# Antibody Fv changes against a plasmid stabilization protein

The binder covers a surface of loops, with neighbouring strands and helix, on a plasmid stabilization protein from Comamonadaceae. The patch mixes aromatic and aliphatic side chains with charged groups and exposed backbone.

Target sequence: MRKIRLTEAAQKDLERVVEFLATRSPQAAARAQLALADQLEKIKENPTIYRPVPSMPRQREAVLAFGSYGYVIRYLFDSDSDMVYVLRVWHQLEDRE

Starting Fv: VH: QVQLQESGPGLVKPSETLSLTCTVSGFSFDDEAVHWVRQAPGKGLEWLGVIDTEGRFRYNTPFTSRLTISVDTSKNQFSLKLSSVTAADTAVYYCARADNAAFDHWGQGTLVTVSS VL: EIVLTQSPDFQSVTPKEKVTITCRASQSAQNLLHWYQQKPDQSPKLLIKHASTLESGIPSRFSGSGSGTDFTLTINSLEAEDAATYYCQQSTHLPYTFGQGTKLEIK

Backbone model:
Amino acid sequence: MRKIRLTEAAQKDLERVVEFLATRSPQAAARAQLALADQLEKIKENPTIYRPVPSMPRQREAVLAFGSYGYVIRYLFDSDSDMVYVLRVWHQLEDRE
Amino acid sequence: QVQLQESGPGLVKPSETLSLTCTVSGFSFDDEAVHWVRQAPGKGLEWLGVIDTEGRFRYNTPFTSRLTISVDTSKNQFSLKLSSVTAADTAVYYCARADNAAFDHWGQGTLVTVSS
Amino acid sequence: EIVLTQSPDFQSVTPKEKVTITCRASQSAQNLLHWYQQKPDQSPKLLIKHASTLESGIPSRFSGSGSGTDFTLTINSLEAEDAATYYCQQSTHLPYTFGQGTKLEIK
Repeated sequence: MRKIRLTEAAQKDLERVVEFLATRSPQAAARAQLALADQLEKIKENPTIYRPVPSMPRQREAVLAFGSYGYVIRYLFDSDSDMVYVLRVWHQLEDRE
Repeated sequence: QVQLQESGPGLVKPSETLSLTCTVSGFSFDDEAVHWVRQAPGKGLEWLGVIDTEGRFRYNTPFTSRLTISVDTSKNQFSLKLSSVTAADTAVYYCARADNAAFDHWGQGTLVTVSS
Repeated sequence: EIVLTQSPDFQSVTPKEKVTITCRASQSAQNLLHWYQQKPDQSPKLLIKHASTLESGIPSRFSGSGSGTDFTLTINSLEAEDAATYYCQQSTHLPYTFGQGTKLEIK
């Protein structure tokens, strides 16, 4: 069965993006949390339909539209082990590096 | 309820700085961003950049050296400055809000002409 | 950057007929592809969001379809008021980009 794991970086990223909303709108933060969890399930179900990262083997990015912006989820799909590793989560406006 | 309105001078001299203001109302203060889009006469739409209410921003690549976008949440104002303008910067400038990443509200647009 | 290419650039159409406009993305835009209508001297107006969701207040003769790289805007039974320029726009990758536009005129 396919499994999904979050790296320590991805866990911290999720906390950061949700906490940004929580200090301003607890309701928006709750909706974002649910929407992100939903997007992670969609990646687990179909890990090959999202855009590949050109310079990074087996890495892809899925975008979740939310509010006036979106969240980018970078993950790695290892087809040999049938595993999805969530590597990073960014707000679209964040500097990604 | 969401409304955006652009304002600024309609005429700017070459090599000077174009300055525009977008006044907004009906925003949820906690998760909003304003996008800037322009359209040269008879041409298509060009995305310039975005800034959120916390000041996080991104610019379209050709404009990274000339564009400054800022926000003053106490006045519900977003501002755009484009330095060193030429005739190629003559356009209608729009500010817009996105909902789930689609631009559902646009200002009326303001024409800026770059001319001697 | 994701390049959006619309087809056709221009179309002269007869009222009550079906119109199809395509938008092709250079990379996957998932379903984050939106359609706008713009009439002369007006701001763009959102018609379709997320490839296929009709925006509130937009007539049901407008519909959208597609995902990934190939998207279509359809106008069933064209009306005279639909004469305008139509743009697709993607929001999966910054910078956001627009298609070059499709101008529809009424015969």

All structures and outcomes here are predictions, and none rests on a binding measurement. Binder residues carry VH or VL, unprefixed residues belong to the target, and numbering is sequential along each chain. Each trial modifies the working design, the best so far, and is compared with it.

## Trial 1: VH Ala98Gly, VL Thr92Tyr

VH Ala98Gly with VL Thr92Tyr gives a large predicted loss, and neither is kept. VH Ala98 rests against Ser68 and hydrogen-bonds to it through its backbone, while VL Thr92 grazes Val63 and Gln92. The variant cannot be placed reliably, so a loosened loop or a crowded tyrosine is only a possible cause.

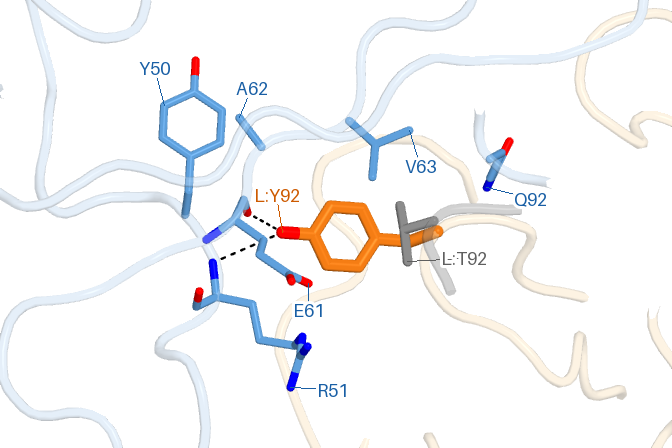
VL Thr92Tyr near Arg51, Val63 and Gln92, with the old side chain gray, the new one orange and target residues blue. Dashes in these pictures mark polar contacts in a single prediction; the description keeps to bonds found in a majority of the models.

## Trial 2: VH Val50Phe, VL His93Gln

VH Val50Phe and VL His93Gln are expected to hurt badly and are dropped. VH Val50 lies against Leu93, and VL His93 hydrogen-bonds to Arg51. No dependable complex emerges afterwards; phenylalanine may be too bulky beside Leu93.

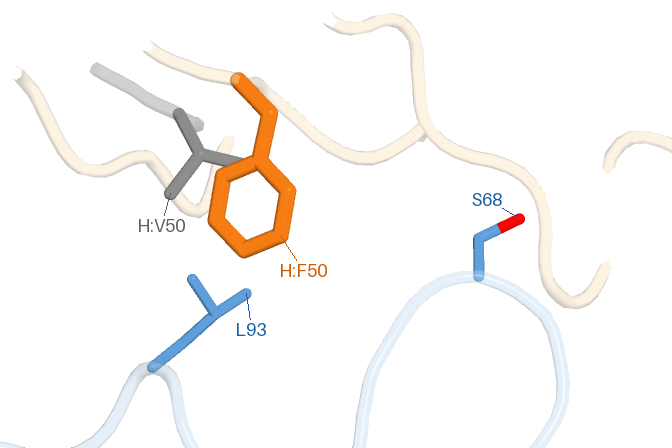
VH Val50Phe beside Ser68 and Leu93.

## Trial 3: VH Phe29His, VH Ala98Val

With VH Phe29His and VH Ala98Val, the modelled interface improves greatly, and both enter the working design. Neither residue at VH 29 touches the target steadily. VH Val98 only brushes Gly67 and Ser68, without alanine's backbone hydrogen bond. The contacts do not explain this gain.

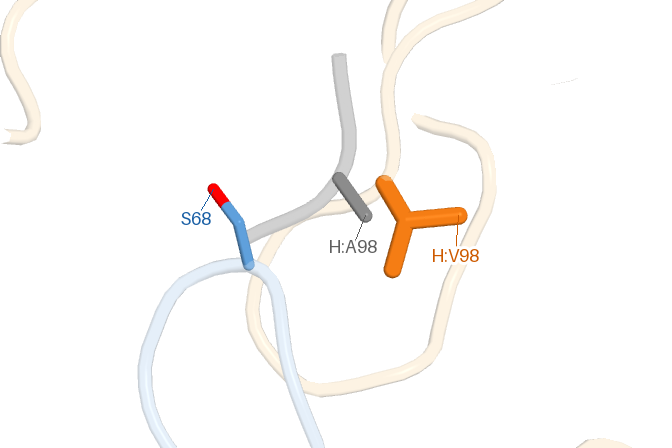
VH Ala98Val beside Ser68.

## Trial 4: VH Asp52Phe, VH Glu54Tyr

VH Asp52Phe plus VH Glu54Tyr makes the Fv far less likely to bind, by the model, and is discarded. VH Asp52 contacts Leu93, while VH Glu54 lies along Phe20 and forms a salt bridge with Arg24. The new arrangement is uncertain, but aromatic rings add bulk and cannot supply that charge pairing.

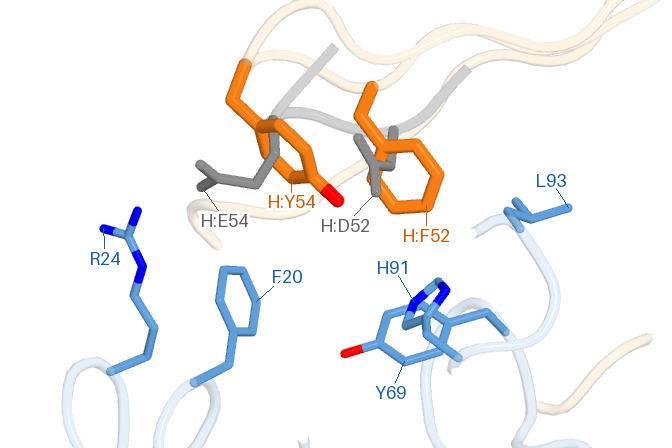
VH Asp52Phe and VH Glu54Tyr among Phe20, Arg24, Tyr69, His91 and Leu93.

## Trial 5: VL Ser91Leu, VL Thr92Trp

VL Ser91Leu and VL Thr92Trp bring a large predicted loss and are not kept. The VL Ser91 backbone hydrogen-bonds to Gln92, and VL Thr92 lightly touches Val63 and Gln92. The variant has no reliable placement, perhaps because the larger side chains lack room.

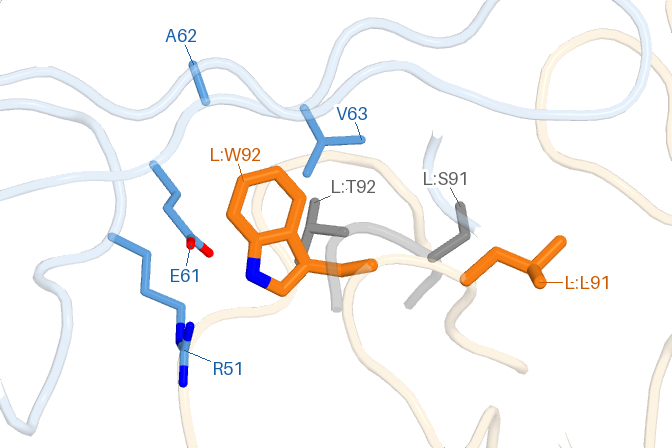
VL Ser91Leu and VL Thr92Trp near Arg51, Glu61, Ala62 and Val63.

## Trial 6: VH Asp30Gln, VL Thr92Trp

Under VH Asp30Gln and VL Thr92Trp, the modelled interface deteriorates sharply, so the working design stands. Glutamine removes a negative charge lying against Arg24, and tryptophan replaces the small threonine near Val63. All three variants with an aromatic VL 92 lack a credible complex, which suggests crowding, though each carries a second change.

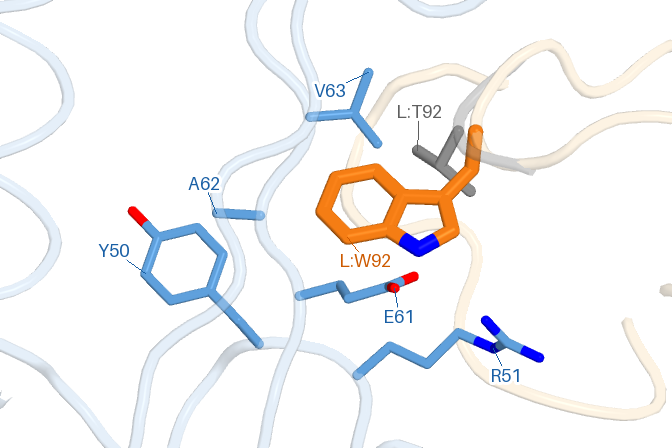
VL Thr92Trp near Tyr50, Arg51 and Val63.

## Trial 7: VH Glu32Trp, VL Gln30Val

VH Glu32Trp with VL Gln30Val is expected to hurt and is set aside. VH Glu32 hydrogen-bonds to Ser68, whereas tryptophan finds no steady partner. VL Val30 still meets Tyr50 but loses glutamine's contact with Val63, including a hydrogen bond to its backbone. The lost polar links plausibly account for the result.

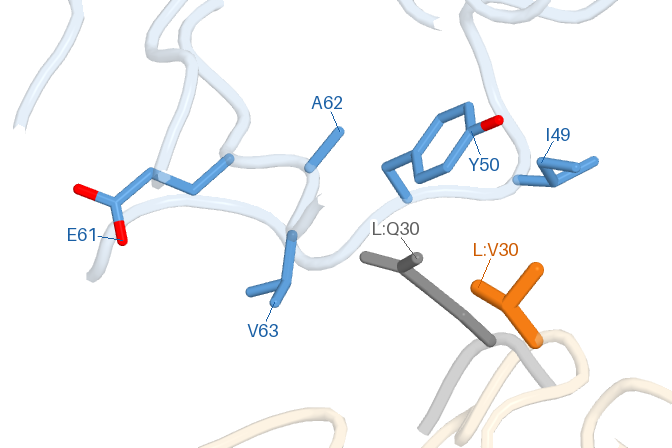
VL Gln30Val near Tyr50, Ala62 and Val63.

## Trial 8: VH Glu32Asp, VL Ser91Ile

VH Glu32Asp and VL Ser91Ile yield a predicted loss and are dropped. Aspartate, probably too short, loses the hydrogen bond to Ser68, while VL Ile91 keeps the backbone bond to Gln92. Bonds from VH Asp31 to Ser68 and VH Asn100 to Gly67 also disappear, and new packing elsewhere apparently fails to compensate.

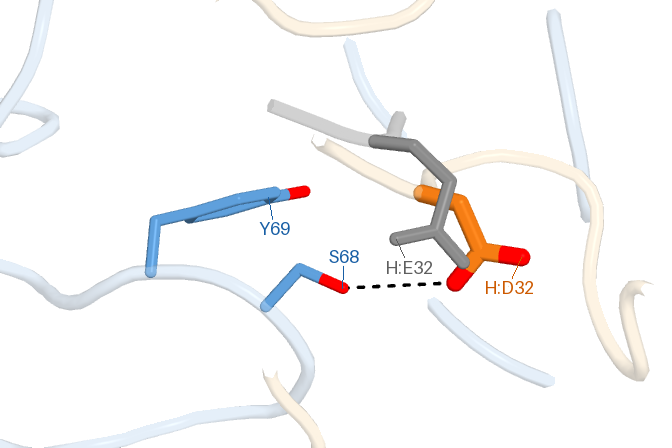
VH Glu32Asp beside Ser68 and Tyr69.

## Trial 9: VL Gln27Trp, VL Leu94Asp

With VL Gln27Trp and VL Leu94Asp, the Fv is less likely to bind, by the model, and neither is retained. Tryptophan extends the Arg51 contact to Pro52. Aspartate trades leucine's packing against Gln92 for a hydrogen bond to Tyr69. VH contacts around Tyr69 rearrange and VL Tyr96 loses its bond to Gln92, so a poorer hold on Gln92 may matter.

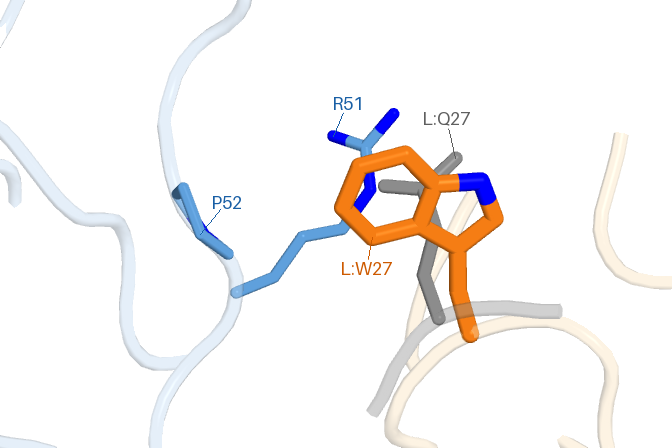
VL Gln27Trp beside Arg51 and Pro52.

## Trial 10: VH Asp31Leu, VH Asp99Leu

VH Asp31Leu and VH Asp99Leu leave the prediction about level and are not adopted. VH Leu31 keeps the Tyr69 contact and adds Phe20, Leu21 and Arg24, but loses the backbone bond to Ser68. VH Leu99 sits more firmly against Gly67, and VH Asp30 gains a hydrogen bond to Ser25. These additions may simply offset the lost bond.

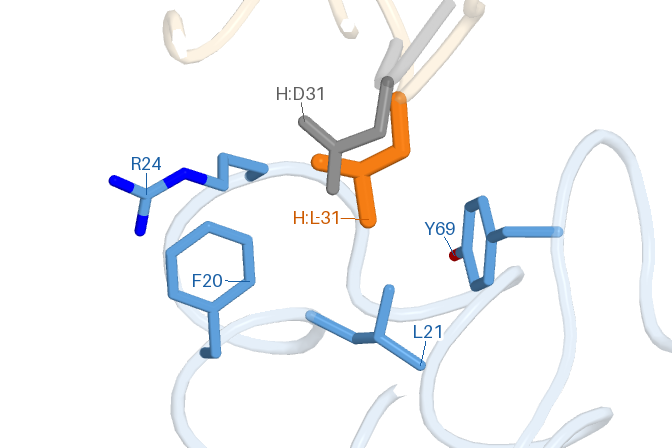
VH Asp31Leu among Phe20, Leu21, Arg24 and Tyr69.

## Trial 11: VH Ala101Leu, VL His93Ser

VH Ala101Leu and VL His93Ser are expected to help, and both join the working design. Where alanine only skims Ala65 and Gly67, leucine settles against Ala65, Tyr69 and Gly70. VL Ser93 gives up the hydrogen bond to Arg51. Elsewhere, VH Asp30 gains a salt bridge with Arg31 and VH Val98 closes on Ser68. Burying more nonpolar surface plausibly contributes.

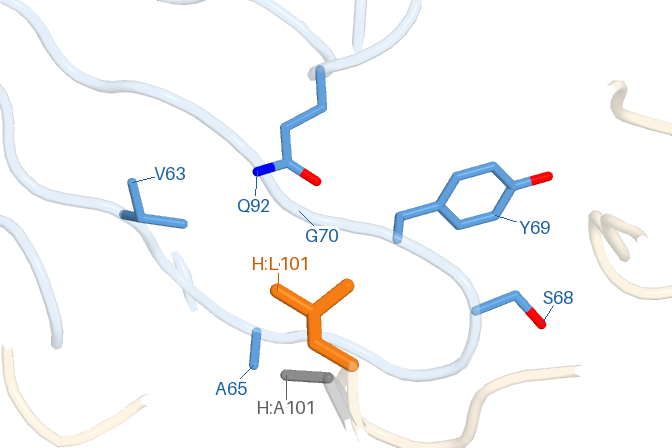
VH Ala101Leu near Ala65, Tyr69 and Gly70.

## Trial 12: VH Arg58Lys, VH Val98Gln

VH Arg58Lys with VH Val98Gln makes little predicted difference, so the working design stays. Lysine preserves the Leu93 contact and adds a salt bridge with Asp95, while glutamine touches Ser68 less than valine does. The two effects may cancel.

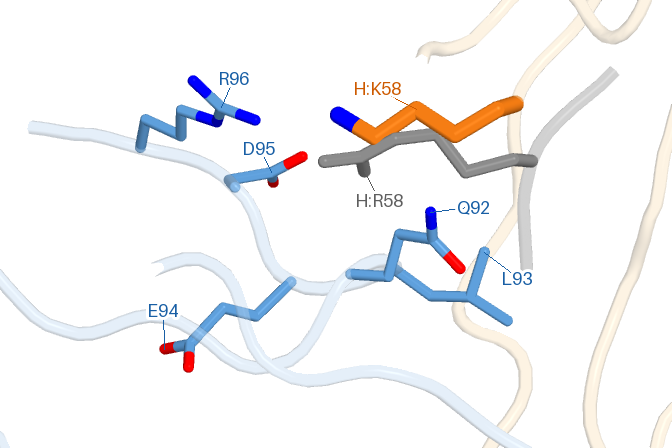
VH Arg58Lys near Leu93, Glu94 and Asp95.

## Trial 13: VH Ala33Pro, VH Leu101Arg

VH Ala33Pro and VH Leu101Arg produce a large predicted loss and are discarded. VH Ala33 grazes Ser68, and VH Leu101 covers Ala65, Tyr69 and Gly70. The variant's position is unresolved. Proline could distort its loop, or arginine could force charge into a largely nonpolar spot.

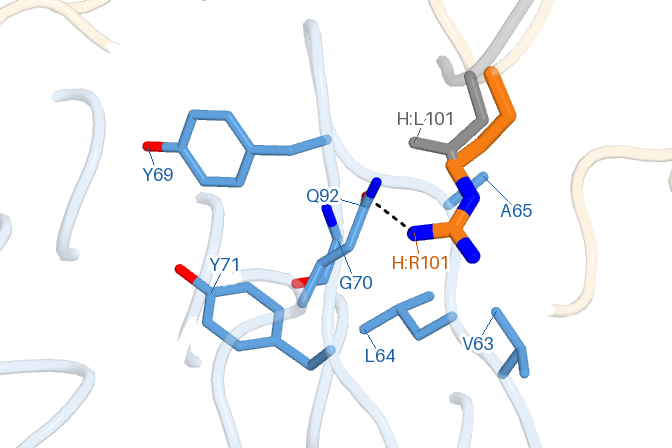
VH Leu101Arg near Val63, Ala65, Tyr69 and Gly70.

## Trial 14: VH Arg58Lys, VH Asn100Arg

With VH Arg58Lys and VH Asn100Arg, the modelled interface improves, and both are carried forward. Lysine again keeps Leu93 and pairs with Asp95. VH Arg100 retains the backbone-to-backbone bond with Gly67, loses asparagine's other bond there, and lies against Ala65 and Phe66. VH Asp30 also reaches Ser25, and the VH Glu32 backbone bonds to Tyr69. Both the charge pair and the wider packing may contribute.

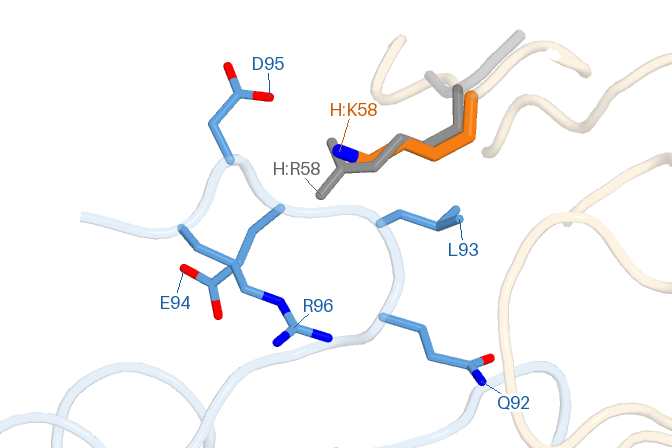
VH Arg58Lys beside Leu93 and Asp95.

## Trial 15: VH Asp99Glu, VL Thr92Asn

VH Asp99Glu and VL Thr92Asn are predicted to be roughly neutral and are not taken up. Glutamate meets Gly67 more fully than aspartate, but asparagine loosens threonine's contact with Val63. Contacts with Ser25 and Phe66 and the VL Ser91 bond to Gln92 also go. The contacts do not show why this costs so little.

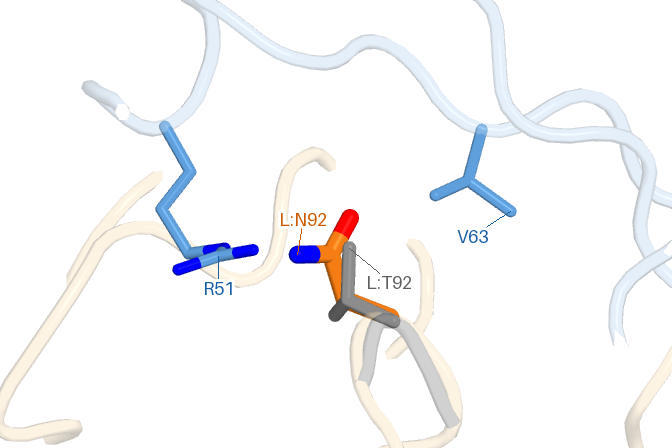
VL Thr92Asn near Arg51 and Val63.

## Trial 16: VH Asp99Glu, VL Leu94Phe

VH Asp99Glu with VL Leu94Phe is expected to hurt and is not kept. The Fv shifts on the target: VH 99 moves from Gly67 to Pro26, and VL 94 from the edge of Gln92 and Leu93 to Gln33, Leu34 and Ala37. Other VH contacts with Ser25, Ser68 and Leu93 are lost. Because VH Glu99 appears tolerated in trial 15, phenylalanine is the likelier cause.

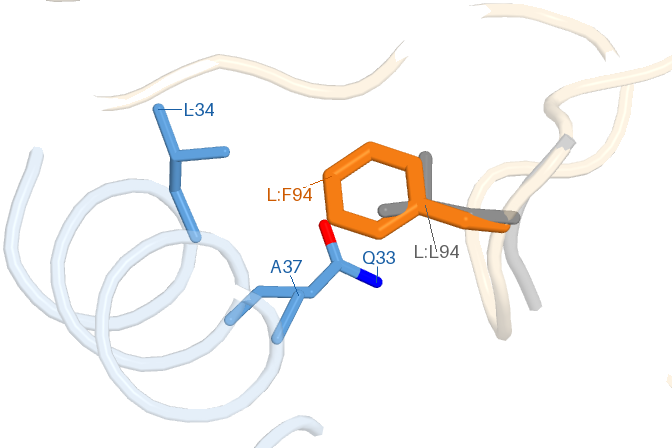
VL Leu94Phe near Gln33, Leu34 and Ala37, with the old binder laid onto the new pose.

## The resulting design

The best design comes from trial 14 and is far more likely to bind than the start, by the model. It carries VH Phe29His, VH Arg58Lys, VH Ala98Val, VH Asn100Arg, VH Ala101Leu and VL His93Ser, and its interface is predicted with confidence.

Final Fv: VH: QVQLQESGPGLVKPSETLSLTCTVSGFSHDDEAVHWVRQAPGKGLEWLGVIDTEGRFKYNTPFTSRLTISVDTSKNQFSLKLSSVTAADTAVYYCARVDRLAFDHWGQGTLVTVSS VL: EIVLTQSPDFQSVTPKEKVTITCRASQSAQNLLHWYQQKPDQSPKLLIKHASTLESGIPSRFSGSGSGTDFTLTINSLEAEDAATYYCQQSTSLPYTFGQGTKLEIK

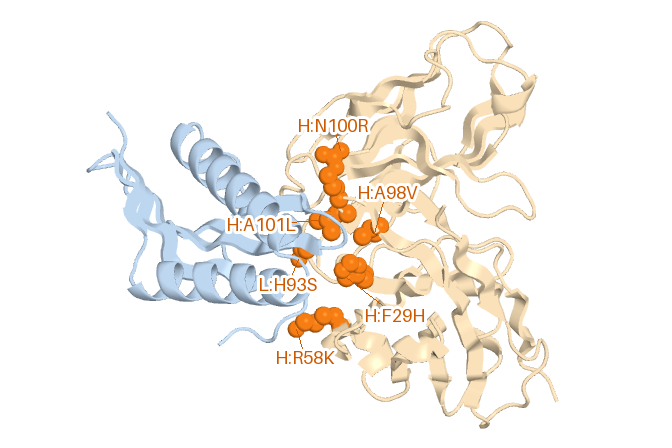
The whole final complex, with the target pale blue, the binder pale orange and side chains that differ from the start as orange spheres.

## What this target wants from a binder

The predictions favor a close fit along the target loop from Ala65 to Gly70. Aliphatic VH Val98 and VH Leu101 and the long side chain of VH Arg100 supply packing, while the backbones of VH 31, VH 32 and VH 100 supply hydrogen bonds.

Around that loop, they favor complementary charges: acids at VH 30 and VH 54 for Arg31 and Arg24, and lysine at VH 58 for Asp95. Compact residues at VH 50 and VH 52 meet Leu93. Polar groups from VL Gln27, VL Gln30 and VL Tyr96 reach Arg51, the Val63 backbone and Gln92, respectively.

The predictions disfavor aromatic replacements at VH 50, VH 52, VH 54, VL 92 and VL 94, and the loss of long polar side chains at VH 32 and VL 30. Glycine at VH 98, proline at VH 33 and arginine at VH 101 also accompany large predicted losses. Because every change comes paired with another, each single-position preference remains an inference.